Side-chain changes in a minibinder against a Pseudonocardiaceae ricin-type beta-trefoil lectin protein

Target lectin sequence: MMILRRAAKRMAVVAAAIGVVAGSTVAPPASATTVVPDGVYGIAFQGDEDSLLTHLSTGEGLPTVLLPAFGQPGYQEWEVVRDSRTTQIIRNLHSGLYLGLGGGVPRQHRPVVATPYPYSWTIRAGSAPDRVLITSAVGDDRLRLDRAPTWTYPPRVDIQLPRDDGGQEWQLTPHE

Starting minibinder sequence (77 residues): MIKFDIEKYEGGSKDEIIDAIAEALFEYSESGLLTKEQFLKLLAIYIALLEGNPDEEQWKNAKEFAKILNETFAKNQ

The predicted pose of the binder on its target:
Amino acid sequence: MMILRRAAKRMAVVAAAIGVVAGSTVAPPASATTVVPDGVYGIAFQGDEDSLLTHLSTGEGLPTVLLPAFGQPGYQEWEVVRDSRTTQIIRNLHSGLYLGLGGGVPRQHRPVVATPYPYSWTIRAGSAPDRVLITSAVGDDRLRLDRAPTWTYPPRVDIQLPRDDGGQEWQLTPHE
Amino acid sequence: MIKFDIEKYEGGSKDEIIDAIAEALFEYSESGLLTKEQFLKLLAIYIALLEGNPDEEQWKNAKEFAKILNETFAKNQ
């Protein structure tokens, strides 16, 4: 086990994430069209504070999960930063890794995992002012971040085609 | 391989124990063998380790959890 790697990654990720956020204060584009301003957010499935997007580990390829708030810095905090006029990348402050796909092309039920490679998302207005849809900007742009239909705990996340039940929305709460 | 032995790590450094618990959380969540209650108990121990050394009750809960997992795997063999 590479214990130094994990401890160093945890501490370095926190410091690097803070430094990166501070260094990102460039002049905004004249025609910015993202629904959510760049910043750090908690991201709750269906606004449920028992279902926050979480990276528990700094390991690449590991699942993104939904957990109740547990008060540890970084684990449930996500840096959202524009990477184009209409798209944003989403990075976990604890892991330093991005919300992205585990491999292959975007398709129904592709797992959303911790990845070192930025992945572009289009965050769209949802059914209410405090709700959004988080959709893939790569490949089939109908695919939405969603709770995976698994039986295990904690719940995992994947991307899925639109459902008619309104159950694929997220609430982003600013943290700082 | 999913036999968690918390006593093996009582003498280790804080970082070694944190890494071991994190790996257990991942491995057990991937196996589908944990109930919600079991996972949250293990997570509470992990959080206690991040904030300081686990207290006697937290170690007791870790040992109970490891026993439950070992019994579960024995039945699934």

The site consists mostly of target loops, which carry Leu56 to Gly59, Leu62, Pro63, Pro68, Phe70, Gln72, Tyr75, Thr152 to Pro154 and Arg156, with Val65 and Leu67 on strands. The starting binder meets it mainly through helix 2. All structures and binding effects described here are computed predictions, not experimental findings. Each variant is made from and compared with the current lead, initially the starting design.

Variant E16W/K36I changes binder Glu16, which has no steady target contact, and Lys36, which rests on target Tyr153. Predicted binding falls sharply. The model finds no reliable pose, so contacts cannot explain the loss, and neither change can be blamed alone.

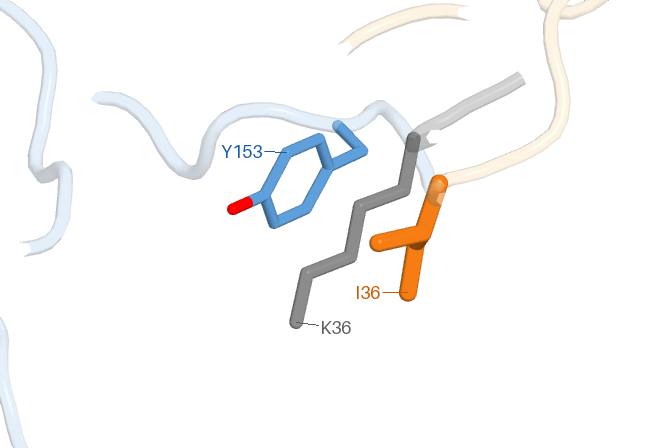
K36I beside target Tyr153, with the old side chain in gray, the new one in orange and the target residue in blue. Dashes in these pictures mark polar contacts in a single prediction; the discussion ignores those that don't recur across predictions.

F26Y adds a hydroxyl to a helix 1 ring that touches target Ser57. The model predicts a stronger interface, and this variant becomes the current lead. The pose shifts: Tyr26 also reaches target Leu56, binder Ser29 meets target Pro154, and binder Glu30 gains a backbone-mediated hydrogen bond with target Arg156. A ring with a polar tip may suit these loops better.

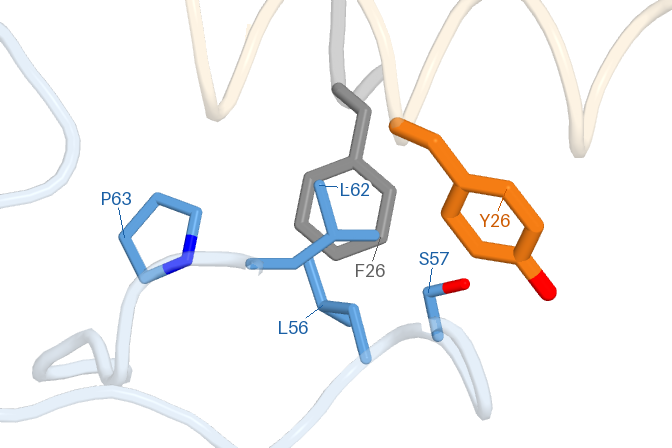
F26Y with target Leu56, Ser57, Leu62 and Pro63.

I18K replaces a helix 1 isoleucine that has no lasting target contact. In the current lead, it boosts predicted binding and is kept. Lys18 also stays off the target, so its effect is probably indirect. Binder Ala22 now touches target Ser57, and Tyr26 gains contact with target Leu62 and a hydrogen bond to the Pro63 backbone, while the new contacts of binder Ser29 and Glu30 disappear.

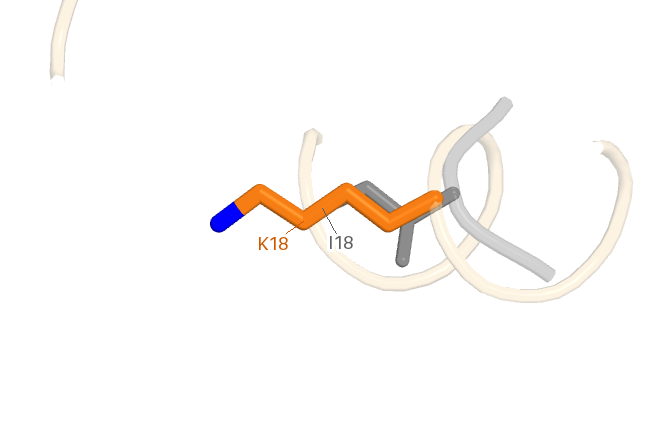
I18K, with the old binder laid onto the new pose and no target residue close enough to draw.

E51P alters a binder loop glutamate that hydrogen-bonds to target Gln72. Predicted binding goes down, and the change is dropped. Pro51 makes no steady contact, so the lost bond or a stiffer loop may be responsible.

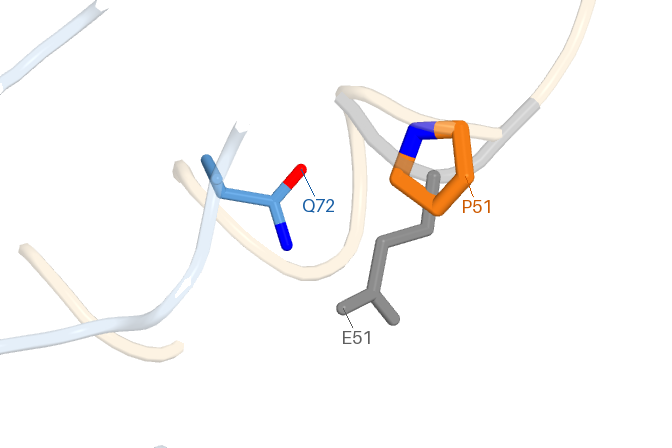
E51P with target Gln72.

Y26F removes the hydroxyl from binder Tyr26, which lies against target Leu56, Leu62, Pro63 and Val65 and hydrogen-bonds to the Leu56 and Pro63 backbones. The modelled interface weakens, so tyrosine stays. Phe26 touches target Leu56, Ser57 and Val65 but makes neither bond, suggesting that the hydroxyl helps seat the ring in this pose.

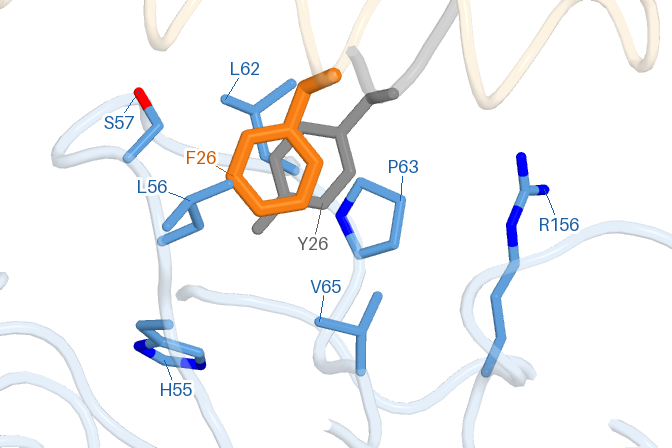
Y26F among target residues including Leu56, Ser57, Leu62, Pro63 and Val65.

L43F/L50D changes two helix 2 leucines, Leu43 against target Leu67 and Leu50 against target Gln72 and Tyr75. The pair impairs predicted binding and is set aside. Phe43 touches target Leu56, Leu67 and Phe70, while Asp50 trades nonpolar packing for a hydrogen bond to Tyr75. Either the added bulk or the added charge could be costly.

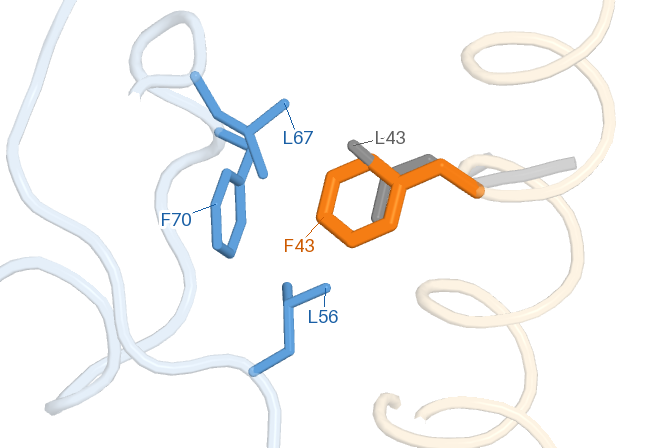
L43F with target Leu56, Leu67 and Phe70.

A22I/I47F enlarges binder Ala22, beside target Leu56 and Ser57, and binder Ile47, beside target Phe70 and Gln72. Predicted binding rises, and both changes are carried forward. Ile22 keeps the same partners, Phe47 adds target Tyr75, and binder Asp19 engages target Thr58 and the Gly59 backbone. Fuller packing may outweigh the loss of both backbone hydrogen bonds from binder Tyr26, although the two changes cannot be credited separately.

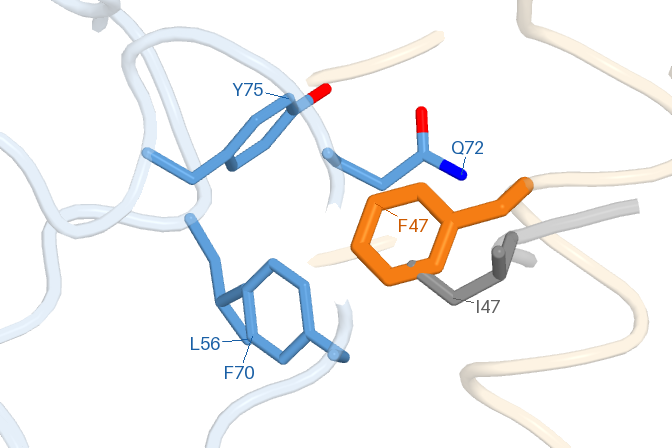
I47F with target Leu56, Phe70, Gln72 and Tyr75.

D15N/N53V changes binder Asp15, which only grazes target Thr58, and Asn53, a loop residue without steady target contact. The model predicts a stronger interface, and the pair joins the current lead. Asn15 settles against Thr58, while Val53 remains off the target. Removing the charge may ease that approach, but an indirect contribution from Val53 is possible.

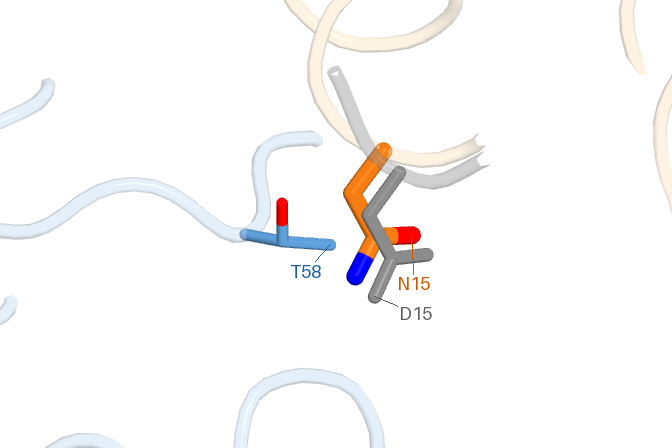
D15N with target Thr58.

E23I/K36I replaces binder Glu23, which brushes target Leu62, and Lys36, which lies on target Tyr153. Predicted binding hardly alters, and the current lead stands. Ile23 packs against Leu62 and Ile36 retains Tyr153. This tolerance hints that Trp16 drove the loss in E16W/K36I, though the backgrounds differ.

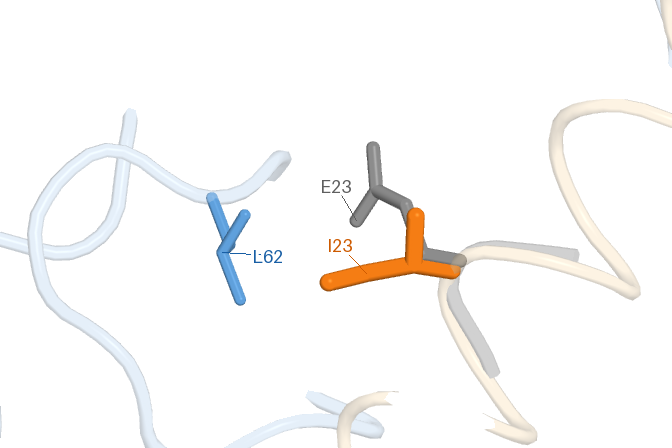
E23I with target Leu62.

L43F on its own replaces a binder leucine that now sits against target Leu56 and Phe70. Predicted binding drops steeply, and leucine is retained. Phe43 keeps both partners and adds target Leu67, but binder Tyr26 loses target Pro154 and binder Glu30 loses target Thr152. The ring may be too bulky here, disturbing how helix 1 sits.

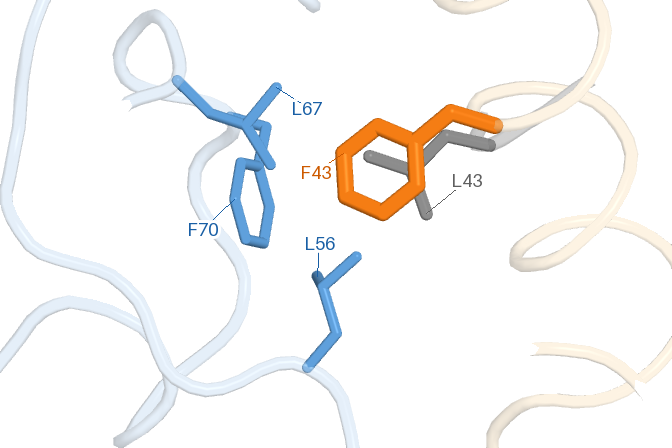
L43F beside target Leu56, Leu67 and Phe70.

I22V trims a binder side chain that touches target Leu56. The modelled interface is about as strong as before, and Ile22 stays. Valine still reaches Leu56, so the extra carbon appears dispensable.

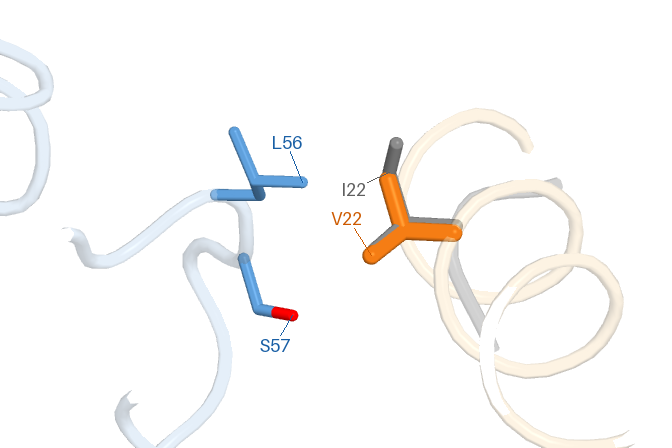
I22V with target Leu56 and Ser57.

F39D/E51N changes binder Phe39, nestled among target Leu67, Tyr153 and Pro154, and binder Glu51, now touching and hydrogen-bonded to target Tyr75. The pair severely impairs predicted binding and is discarded. Asp39 keeps only Tyr153, whereas Asn51 hydrogen-bonds to target Gln72 and Tyr75. Putting a charge in place of a ring in a nonpolar patch is the likelier cause, though it is not isolated.

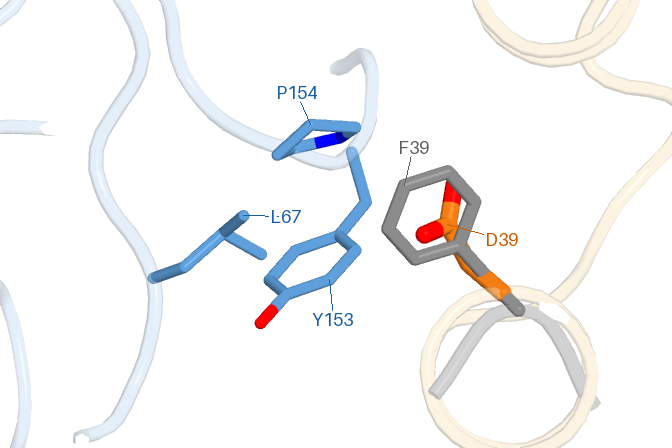
F39D with target Leu67, Tyr153 and Pro154.

E30D shortens binder Glu30, which touches target Thr152 and forms a salt bridge with Arg156. Predicted binding stays put, as does the current lead. Asp30 preserves both interactions, suggesting that either acid can span the gap.

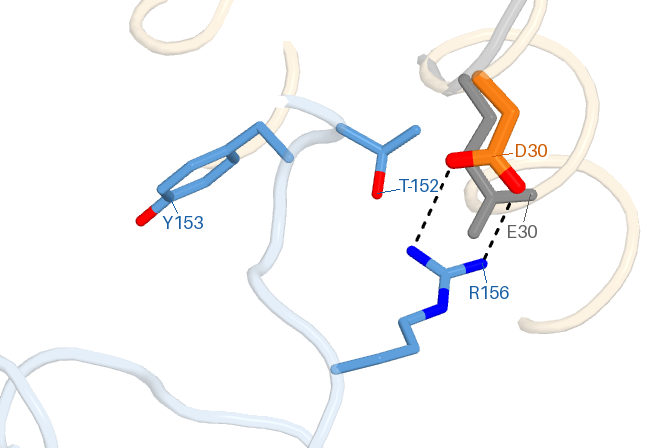
E30D with target Thr152, Tyr153 and Arg156, the old binder laid onto the new pose.

K36Y puts a ring where binder Lys36 meets target Tyr153. The model predicts little difference, and the change is not adopted. Tyr36 covers target Leu67, Tyr153 and Pro154, but binder Phe39 loses Leu67 and Tyr153, and binder Leu40 also loses Tyr153. The ring seems to take over its neighbors' packing without a net gain.

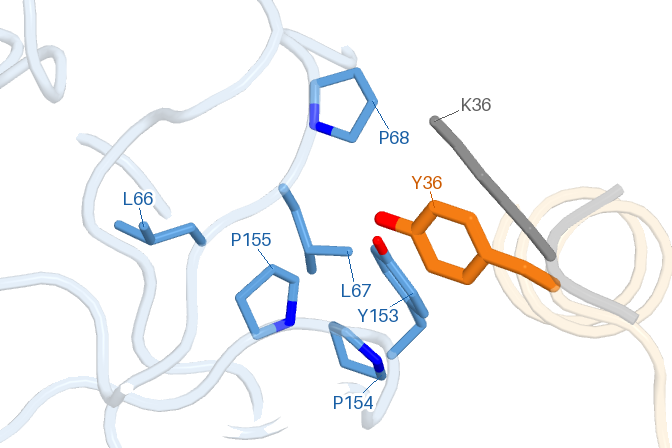
K36Y among target residues including Leu67, Tyr153 and Pro154.

E30W/Y46W replaces binder Glu30, the partner of target Thr152 and Arg156, and binder Tyr46, now in faint contact with target Tyr75. The pair leaves predicted binding much the same and is not kept. Trp30 spreads over target Pro63, Thr152, Pro154 and Arg156 and hydrogen-bonds to the Pro154 backbone, while Trp46 leans on Tyr75. These gains may simply offset the lost salt bridge.

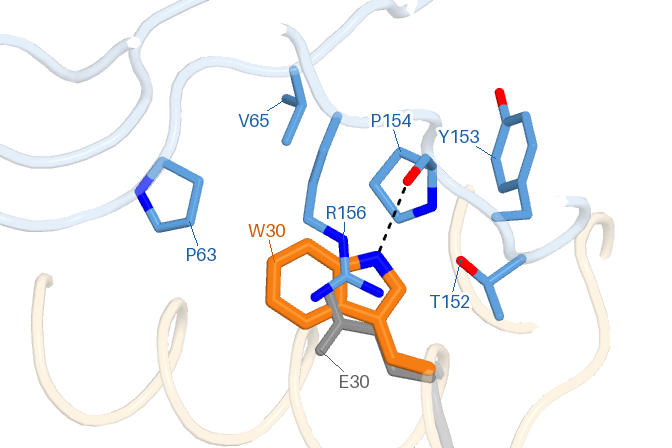
E30W among target residues including Pro63, Thr152, Pro154 and Arg156.

E30Y/L43W changes the same salt-bridging glutamate together with binder Leu43, which contacts target Leu56 and Phe70. Predicted binding falls far below that of the current lead, which is retained. Tyr30 lies along target Thr152 to Pro154 and Arg156, bonding to the Pro154 backbone as Trp30 does, while Trp43 exchanges Phe70 for target Tyr75. Given the result for L43F alone, bulk at position 43 is the more plausible cause.

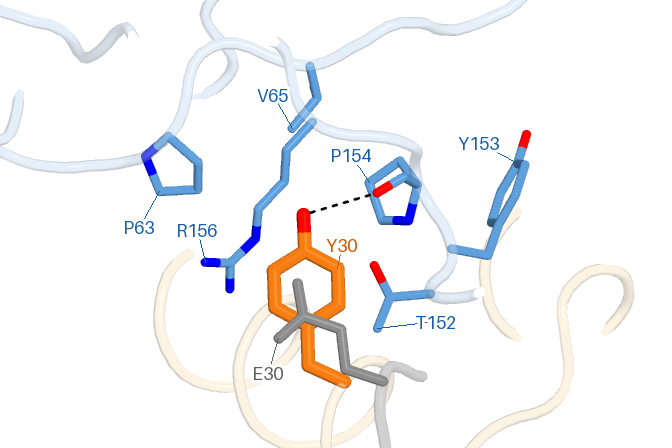
E30Y among target residues including Thr152, Tyr153, Pro154 and Arg156.

L40M alters binder Leu40, which touches target Pro68 and Tyr153. The modelled interface keeps roughly its strength, and leucine stays. Met40 holds Pro68 and swaps Tyr153 for target Phe70, apparently an even trade.

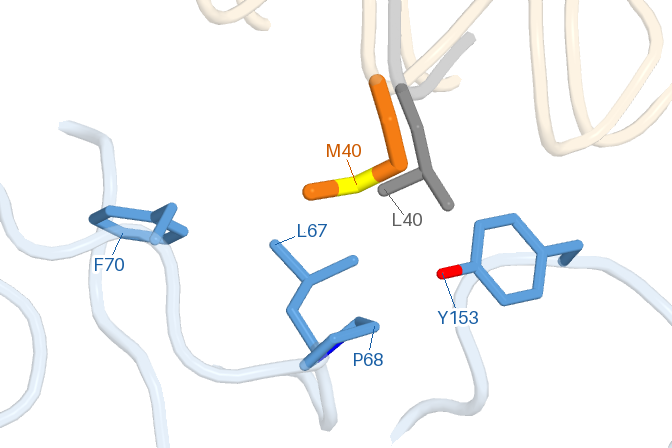
L40M with target Leu67, Pro68, Phe70 and Tyr153.

The best design overall carries D15N/I18K/A22I/F26Y/I47F/N53V and is predicted to bind far better than the start, with a confidently modelled interface.

Its sequence is: MIKFDIEKYEGGSKNEIKDAIIEALYEYSESGLLTKEQFLKLLAIYFALLEGVPDEEQWKNAKEFAKILNETFAKNQ

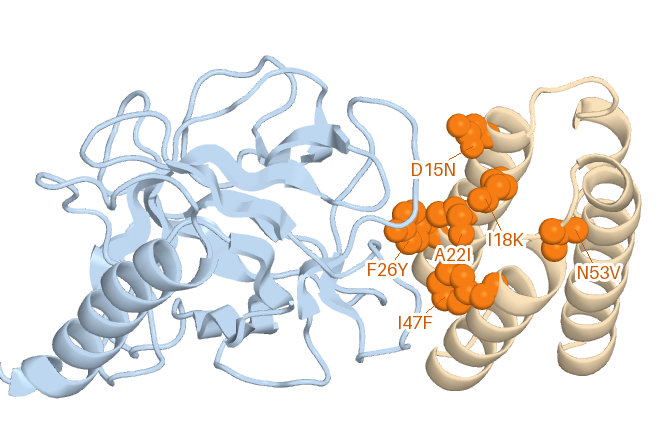
The final complex, with the target in pale blue, the binder in pale orange and side chains that differ from the start as orange spheres.

The predictions favor a nonpolar face on binder helix 2: Phe39 against target Leu67, Tyr153 and Pro154, Leu43 against target Leu56 and Phe70, and Phe47 against target Phe70, Gln72 and Tyr75. Just beyond it, binder position 51 appears to suit a polar side chain that can bond to target Gln72 or Tyr75. On helix 1 they favor tyrosine over phenylalanine at 26, isoleucine or valine at 22, and lysine over isoleucine at the noncontacting position 18, with binder Asn15 and Asp19 meeting the target's Thr58 loop. An acid at binder position 30 pairs with target Arg156, though this position, like 36 and 40, tolerates some variation. The predictions argue against aromatic bulk at 43 and proline at 51 and, less certainly because they come from paired changes, against aspartate at 39 or 50 and tryptophan at 16.